Designing a Nanobody Against a DUF2007 Domain

How do you hold on to a surface that is partly greasy helix and partly a loop with few side chains to grip? That is the problem posed by our target, a DUF2007 domain-containing protein from Alphaproteobacteria. Its helices offer hydrocarbon bordered by charges, while the glycine-rich loop beside them presents a good deal of bare backbone. Every structure we discuss, and every gain, loss or tie, comes from computation and not from measurement.

Here is the target: MKVIKKMHNQQEAKIIVGFLNANDVDAELLDGAMNSVLPVGTGVRIAVPDDQESKALSLLAEAENGGMASDA

And here is the starting nanobody: QVQLVESGGGLVQAGGSLRLSCAVSGRTDSINYMGWFRQAPGKEREFVATISWGKRIALYADSVKGRFTISRDTAKNMVFLQMNSLKIEDTALYYCAVSQVSGLIGALRPENYDYWGQGTQVTVSS

The predicted pose of the binder on its target:
Amino acid sequence: MKVIKKMHNQQEAKIIVGFLNANDVDAELLDGAMNSVLPVGTGVRIAVPDDQESKALSLLAEAENGGMASDA
Amino acid sequence: QVQLVESGGGLVQAGGSLRLSCAVSGRTDSINYMGWFRQAPGKEREFVATISWGKRIALYADSVKGRFTISRDTAKNMVFLQMNSLKIEDTALYYCAVSQVSGLIGALRPENYDYWGQGTQVTVSS
């Protein structure tokens, strides 16, 4: 598993994981550390299988530039 | 300026479906994301779904994933929200909004949306 993104907001991270999962990337949330009981707001990490890292980064880059290029 | 007009709200039984529409007019050349937010009485405005204007990137709140589908018609400057398997907790005033932000995270936040419609009421009864 490779960590591809770190965020503070868990609800926003779940949205991003859902986006990746809908595009056939097996993304998971890691709550700051393995089996951690860290407080809410400590930060979350989004991880993907090593062989899906390139696809995941490409999807995120495309989403980060969502309005910059037209599909029409 | 940009004007937004929502339609398609109404009363529906739990398990039912509704389709919301939002027509966008005015200066649309700077819009990057168009999305739906909702607000129930006594609660904060909540992200529902957003779609990129230039690309086919759709994002959904975890609570609506699998039940709601956002889509757009760029030729008509419209965005739609198909809501299936409606639940009582989906009851809210639904707002269409547009954003000039280009970033993914910014598109999830209502404070980054520049223009808003007046809202359309969706009421789900048991």

Numbering runs sequentially along each chain, with no antibody scheme. In the starting model, the binder's CDR1 and CDR2 loops meet the target around Ala63, Gly66 and Gly67, and CDR2 also covers the target's Phe19. CDR3 and the framework residue Phe47 lie against the helix bearing the target's Glu12, Ile15 and Ile16. Each step mutates the best design so far and is compared with it.

We begin in CDR3 with glycine 103 to proline. Scoring this mutation suggests essentially unchanged binding. Glycine only grazes the target's Glu64, and so does proline. The binder's Asn32 and Leu59 each pick up a contact, but with no clear benefit, so we keep the starting design.

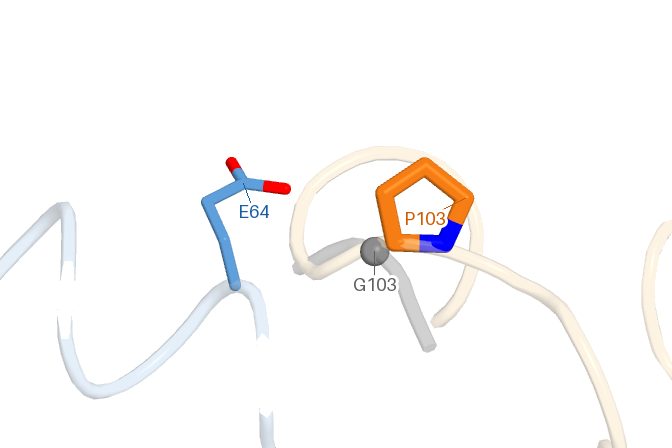
Glycine 103 to proline beside the target's Glu64, with the old side chain gray, the new one orange and target residues blue. Throughout, dashed lines are the polar contacts of just the one model drawn; only those that persist from model to model count as bonds in the text.

Next comes leucine 59 to tyrosine, in CDR2. This variant shows poorer predicted binding. Leucine rests against the target's Phe19, and although two aromatic rings might seem natural partners, the tyrosine variant has no reliable placement on the target. Perhaps the longer, rigid side chain does not fit. Leucine stays.

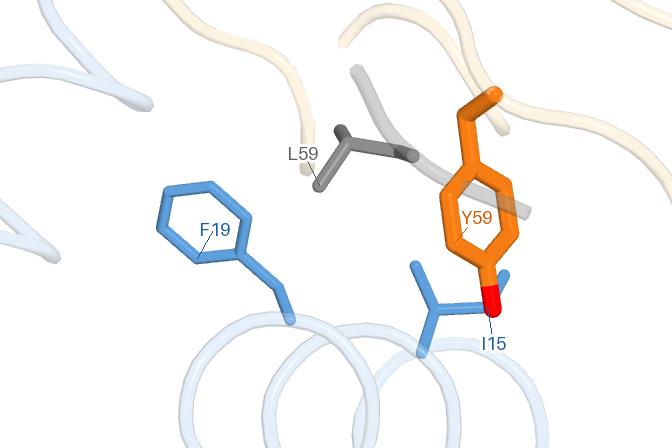
Leucine 59 to tyrosine, with the target's Ile15 and Phe19.

Now we pair arginine 56 to serine with leucine 59 to tryptophan, both in CDR2. In this variant, the modelled association is weaker, and again the binding mode is uncertain. Arg56 has no lasting target contact to lose, so suspicion falls on the large ring replacing leucine beside the target's Phe19, though the pair is not separated. We keep neither.

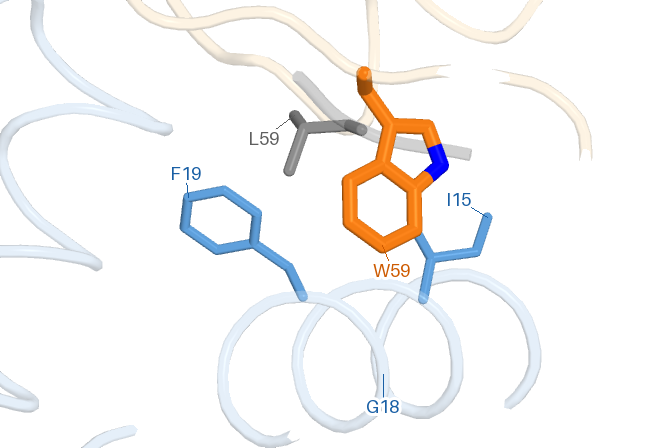
Leucine 59 to tryptophan, with the target's Ile15, Gly18 and Phe19.

The next step combines tyrosine 33 to tryptophan, serine 52 to alanine, isoleucine 105 to leucine and proline 110 to glutamate. Scoring them suggests about the same binding. Tyr33, in CDR1, hydrogen-bonds to the backbone of the target's Ala63 and leans on Gly66, whereas tryptophan only skims Ala63. Position 52 loses its hold on the target's Gly66, position 105 loosens against Lys5, Met7 and Ile16, and position 110 stays out of contact. These losses do not explain a tie, and nothing is carried forward.

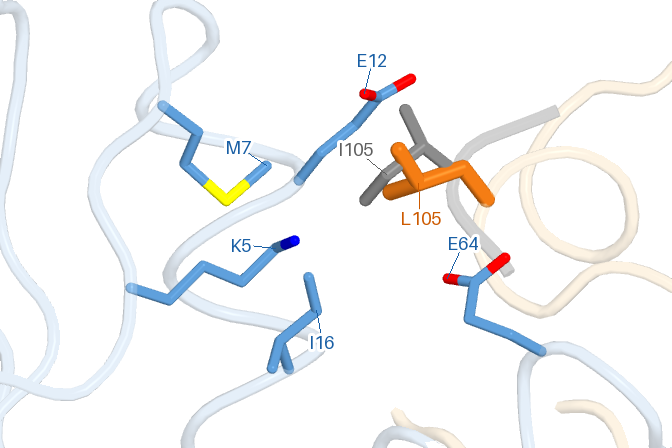
Isoleucine 105 to leucine, with the target's Lys5, Met7, Glu12, Ile16 and Glu64.

Take glycine 54 to glutamate, in CDR2. The variant shows much the same predicted binding. Glycine brushes the target's Gly66, Gly67 and Ala69, while glutamate brushes only Gly67, and the binder's Ser52 slips off Gly66. The new charge finds no partner, and we stay with the starting design.

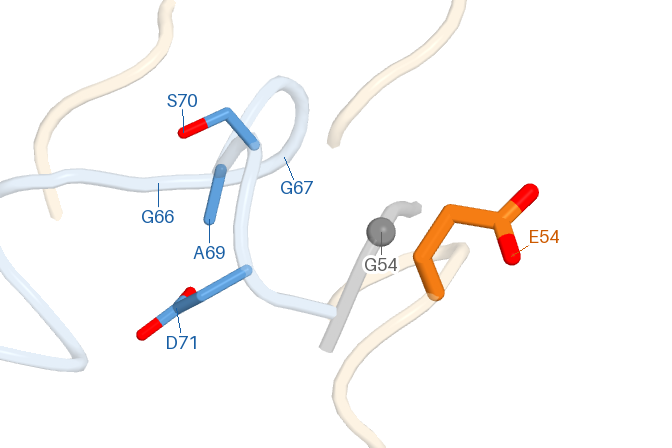
Glycine 54 to glutamate, with the target's loop residues Gly66, Gly67, Ala69, Ser70 and Asp71.

Back in CDR3, we try serine 102 to proline with leucine 108 to phenylalanine. Here the association is predicted to be stronger. Leucine covers the target's Glu12 and Ile15, and phenylalanine extends that coverage to Ile16. Proline gives up serine's faint contacts with the target's loop. The binder's Leu59 gains Ile15, while Ile105 eases off Ile16 and Arg109 loses packing against Glu12. A broad ring suits two exposed isoleucines, and proline may stiffen CDR3, but we cannot divide the credit. This becomes the best design so far.

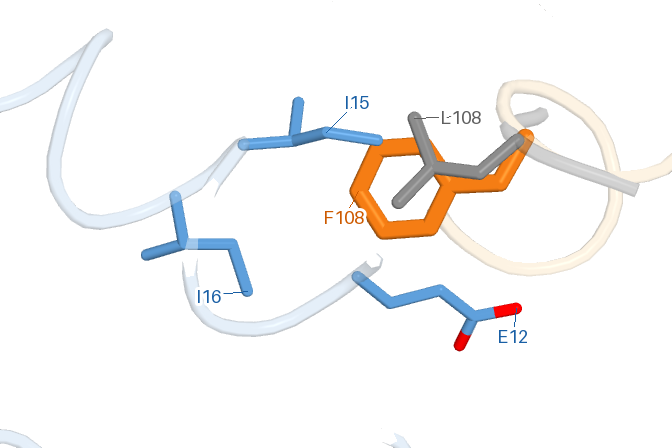
Leucine 108 to phenylalanine, with the target's Glu12, Ile15 and Ile16.

Now consider serine 52 to alanine by itself, in CDR2. Scoring it suggests better binding. Both residues sit against the target's Gly66, so a plain methyl group may suit this close approach better than a hydroxyl does. The binder's Lys55 loses its backbone hydrogen bond to Gly66, but in the resulting model the backbones of Trp53 and Gly54 bond to that glycine. The same mutation was part of an earlier tie, in different company and on a different background. We carry it forward.

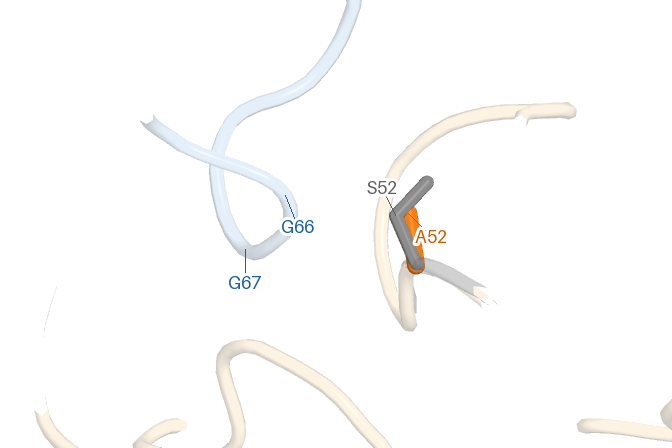
Serine 52 to alanine, with the target's Gly66 and Gly67.

We next combine isoleucine 31 to arginine, alanine 52 to valine, tryptophan 53 to tyrosine and leucine 59 to valine. This variant shows far poorer predicted binding, with no trustworthy arrangement of the complex. Beforehand, Ile31 grazes the target's Gly67, Ala52 and Trp53 meet Gly66, and Leu59 spans Ile15 and Phe19. Valine could be too bulky at 52 and too short at 59, but none of the four is isolated. All are dropped.

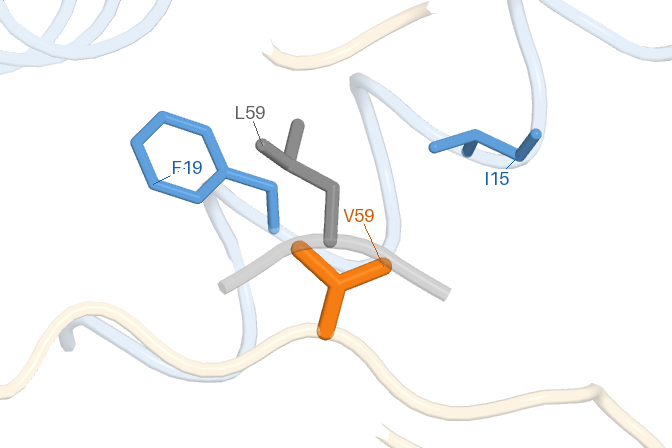
Leucine 59 to valine, with the target's Ile15 and Phe19.

Another step brings isoleucine 31 to valine, isoleucine 57 to valine, leucine 104 to tryptophan and isoleucine 105 to glycine. The modelled association is weaker than in the best design so far. Val31 touches the target's loop only lightly, and Val57 preserves contacts with the target's Phe19, Glu62 and Ala63. Tryptophan keeps leucine's contacts with Ala63 and Glu64 and reaches the target's Lys5, Ile16 and Leu60, but the backbone hydrogen bond to Glu64 disappears. Gly105 loses isoleucine's light contacts. Touching more residues evidently need not mean a better fit, and we discard the set.

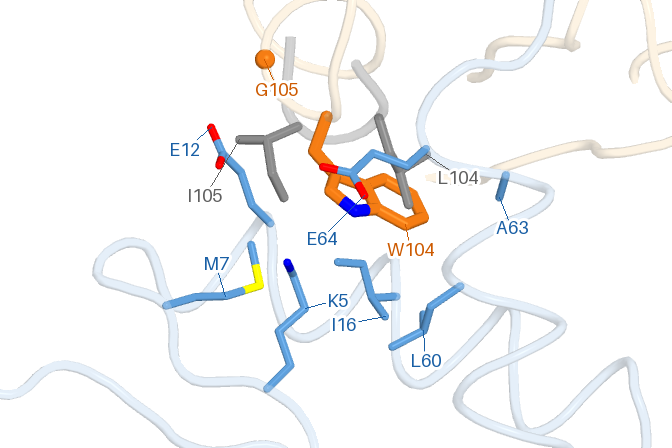
Leucine 104 to tryptophan and isoleucine 105 to glycine, with the target's Lys5, Met7, Glu12, Ile16, Leu60, Ala63 and Glu64.

Facing the target's loop, we try asparagine 32 to serine, tyrosine 33 to tryptophan, glycine 54 to serine and lysine 55 to arginine. Scoring these suggests poorer binding. Asn32 hydrogen-bonds to the backbones of the target's Gly66 and Gly67, and serine keeps only the bond to Gly67. Trp33 lacks the bond to Ala63, and Ser54 trades Gly66 for the target's Met68. Arginine retains lysine's bond to the target's Asn65 but loses both its hydrogen bond and its salt bridge to Glu62. The polar network is thinner, which plausibly accounts for the decline, and we keep none of these.

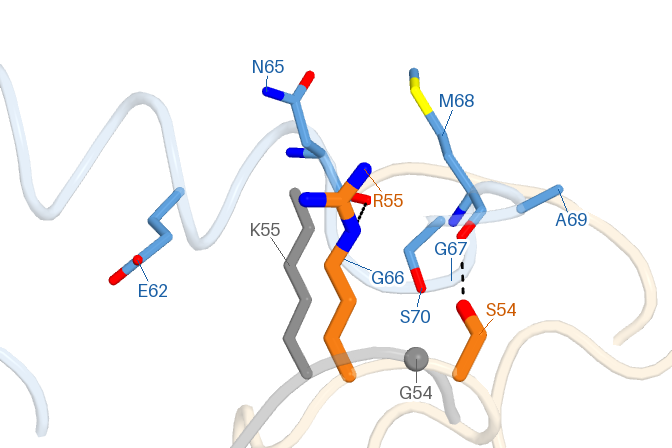
Lysine 55 to arginine and glycine 54 to serine, with the target's Glu62 and its loop from Asn65 to Ser70.

Then come tyrosine 33 to proline, leucine 59 to isoleucine, leucine 104 to phenylalanine and phenylalanine 108 to tyrosine. The variant shows much poorer predicted binding and cannot be placed with confidence. Proline cannot supply tyrosine's hydrogen bond to the target's Ala63. The other mutations alter the shapes that meet the target's Phe19, Glu64 and Ile15, and Tyr108 brings a hydroxyl to a largely greasy patch. Any of these could matter, and the set is rejected.

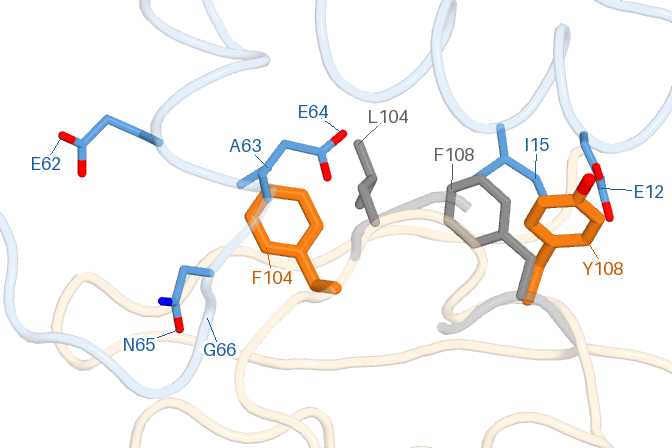
Phenylalanine 108 to tyrosine and leucine 104 to phenylalanine, laid onto the earlier design's pose, with the target's Glu12, Ile15 and Glu62 through Gly66.

What about tyrosine 33 to tryptophan alone? The association is predicted to be far weaker. Tryptophan still lies against the target's Gly66, but the hydrogen bond to Ala63 is gone. The binder's Asn32 and Trp53 also lose their bonds to Gly66, and Lys55 loses its bond to the backbone of the target's Glu62. Tyrosine seems to support the network around it in this design, although the earlier tie involving tryptophan warns that the cost depends on context. Tyrosine stays.

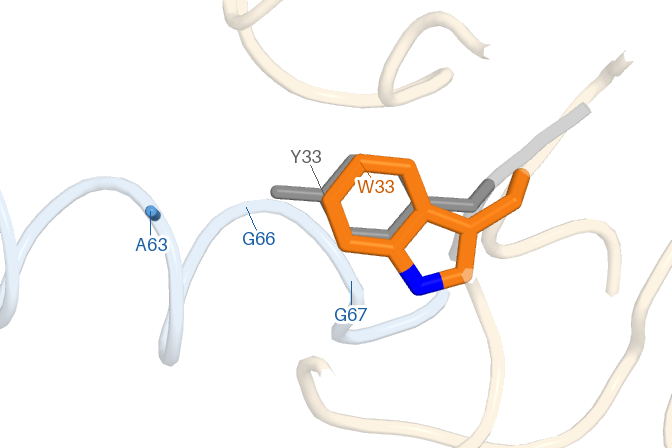
Tyrosine 33 to tryptophan, with the target's Ala63, Gly66 and Gly67.

Next door in CDR1, we change asparagine 32 to alanine. Scoring this suggests far poorer binding, and no dependable pose emerges. Asparagine's amide can both donate and accept hydrogen bonds, and it engages the backbones of the target's Gly66 and Gly67. A methyl group can do neither, so those bonds appear to be an important anchor. We retain asparagine.

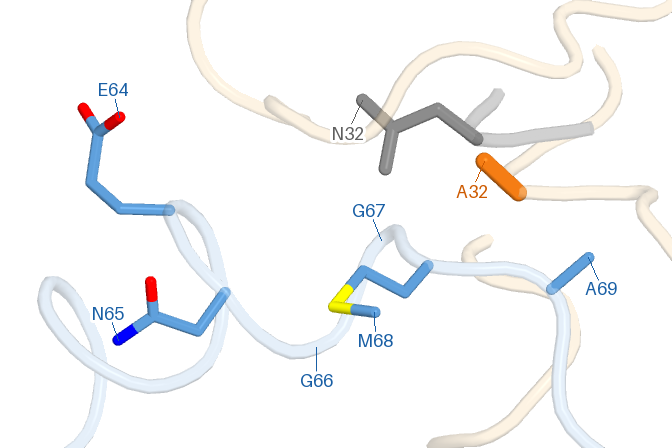
Asparagine 32 to alanine, with the target's Glu64 through Ala69.

Now tyrosine 33 to tryptophan is paired with glycine 54 to arginine. This variant shows poorer predicted binding. Trp33 again lacks the bond to the target's Ala63, and Arg54 rests on Gly67 in place of glycine's backbone bond to Gly66. The binder's Asn32 exchanges both its glycine partners for the target's Met68, and Trp53 lets go of Gly66. The decline is smaller than with tryptophan alone, for reasons the contacts leave unclear. Neither mutation is kept.

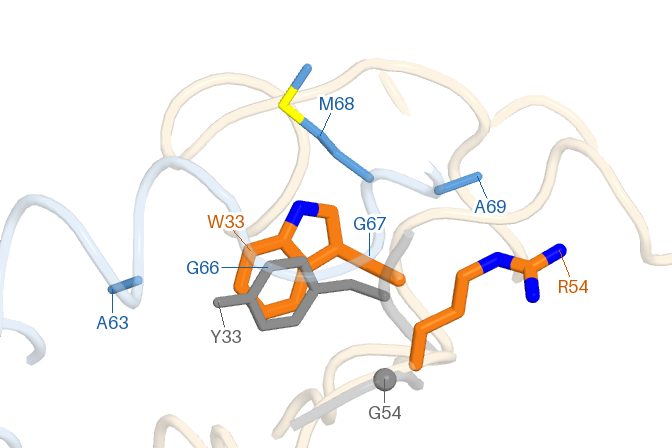
Glycine 54 to arginine and tyrosine 33 to tryptophan, with the target's Ala63 and Gly66 through Ala69.

We move to asparagine 32 to threonine, tyrosine 33 to serine, leucine 59 to arginine and arginine 109 to isoleucine. The modelled association is far weaker, and the binder's position is unresolved. Shorter side chains replace two that bond to the target's backbone, a charge replaces the leucine on the target's Ile15 and Phe19, and isoleucine cannot form Arg109's salt bridge with the target's Glu12. With so many plausible causes we can blame no single one, and all four are dropped.

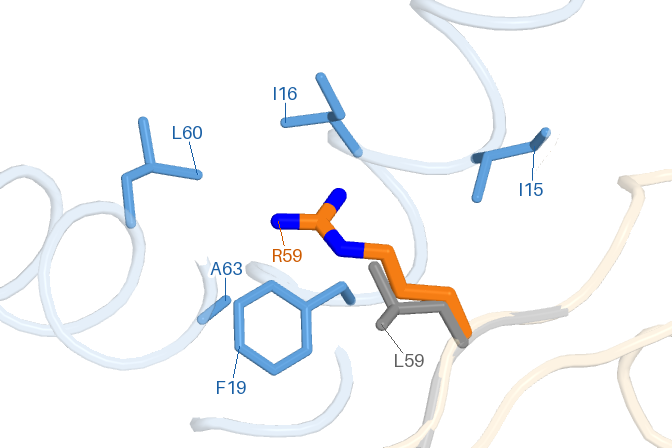
Leucine 59 to arginine, laid onto the earlier design's pose, with the target's Ile15, Ile16, Phe19, Leu60 and Ala63.

In CDR3, we try isoleucine 105 to lysine. Scoring it suggests poorer binding. Isoleucine lightly touches the target's Lys5, Met7, Glu12 and Ile16, whereas lysine makes no persistent contact, even with Glu12 nearby. Elsewhere in the binder, Leu104 gains Ile16 and Lys55 lies closer against the target's Glu62, but Trp53 loses its bond to Gly66. The cost may therefore be partly indirect. The best design so far stands.

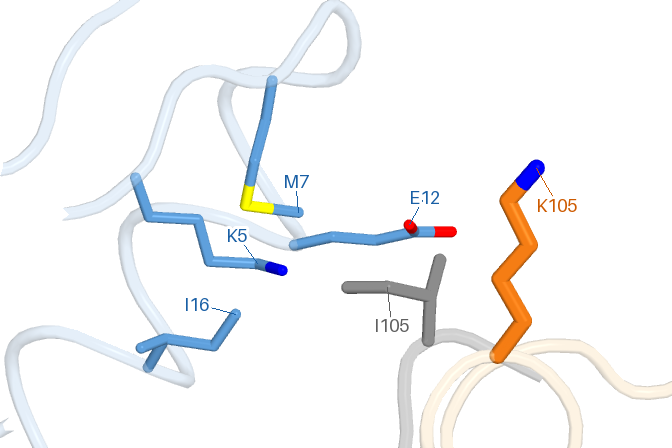
Isoleucine 105 to lysine, with the target's Lys5, Met7, Glu12 and Ile16.

Consider asparagine 32 to methionine with alanine 52 to proline. The variant shows poorer predicted binding. Methionine lies against the target's Gly66 without asparagine's two hydrogen bonds, and position 52 shifts its contact from Gly66 to Ala63. The binder's Trp53 and Gly54 lose their bonds to Gly66, and Lys55 loses its bond to the backbone of Glu62. Nonpolar contact seems a poor substitute for hydrogen bonding along this loop, so we leave both behind.

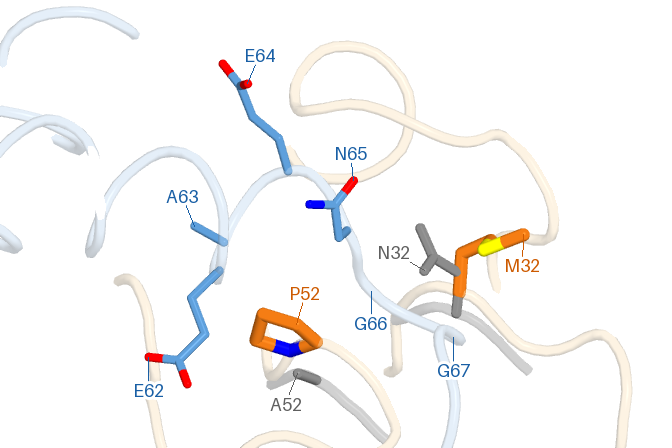
Asparagine 32 to methionine and alanine 52 to proline, with the target's Glu62 through Gly67.

Next are tyrosine 33 to isoleucine, alanine 52 to serine, alanine 58 to leucine and phenylalanine 108 to valine. In this variant, the association is predicted to be far weaker, with no convincing pose. The set removes the tyrosine that bonds to the target's Ala63, returns a hydroxyl beside Gly66, enlarges a residue that just grazes Phe19, and shrinks the cover over Ile15 and Ile16. The individual costs are unknown, and we keep none of them.

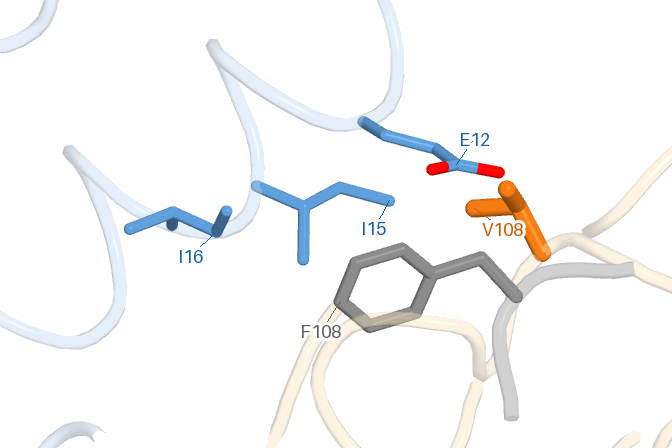
Phenylalanine 108 to valine, with the target's Glu12, Ile15 and Ile16.

Now take methionine 34 to valine in CDR1, with isoleucine 105 to lysine, asparagine 112 to glycine and aspartate 114 to asparagine in CDR3. Scoring these suggests better binding. None of the new residues makes a lasting target contact, and of the old ones only Ile105 touched it, lightly. The contacts therefore do not explain the gain. Lysine 105 was unfavorable alone, so its companions matter, perhaps through loop shape or overall charge. All four are carried forward.

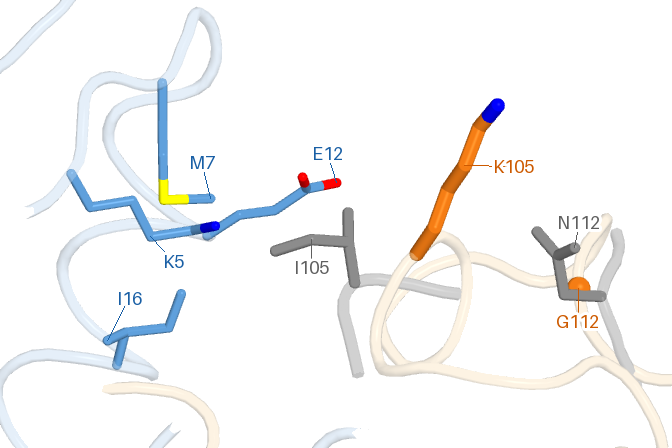
Isoleucine 105 to lysine and asparagine 112 to glycine, with the target's Lys5, Met7, Glu12 and Ile16.

That gives us the best design overall, with a confidently modelled interface and far better predicted binding than the start. Its new residues are Val34, Ala52, Pro102, Lys105, Phe108, Gly112 and Asn114.

Here is its sequence: QVQLVESGGGLVQAGGSLRLSCAVSGRTDSINYVGWFRQAPGKEREFVATIAWGKRIALYADSVKGRFTISRDTAKNMVFLQMNSLKIEDTALYYCAVSQVPGLKGAFRPEGYNYWGQGTQVTVSS

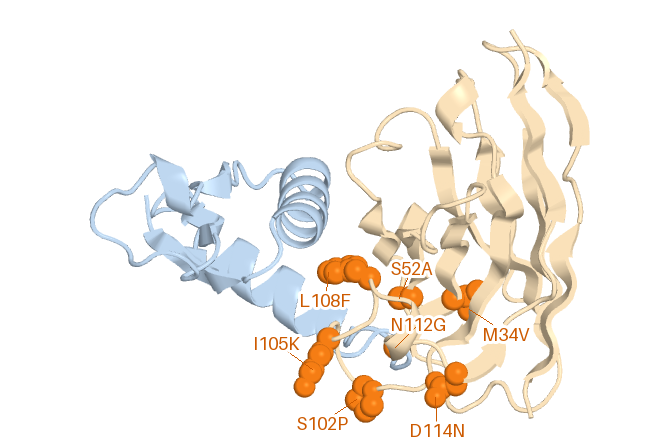
The whole final complex, with the target pale blue, the binder pale orange and the side chains that differ from the start as orange spheres.

So what does this target want? Along its loop and the adjoining helix end, the predictions favor hydrogen bonds to backbone. The binder's Asn32 engages the target's Gly66 and Gly67, and Tyr33 engages Ala63. A small alanine at 52 sits against Gly66, while the binder's own backbone bonds to Gly66 from positions 53 and 54, and to Glu64 from 103 and 104.

On the helices, the predictions favor well-fitted hydrophobic side chains: the binder's Phe47 on the target's Ile15, Ile57 on Phe19, Leu59 across both, Leu104 on Ala63, and Phe108, which arrived with Pro102, over Ile15 and Ile16. Positive charges complete the interface, with the binder's Lys55 and Arg109 pairing with the target's Glu62 and Glu12 respectively.

The predictions argue against stripping the amide from position 32, giving up tyrosine at 33, or replacing leucine at 59, where every variant tried lacks a reliable pose, though only tyrosine was tested alone. They also caution against bulk that adds contact at the expense of backbone hydrogen bonds. Beyond those anchors, they favor judging mutations in combination, since a residue that costs something alone can still belong to the best design.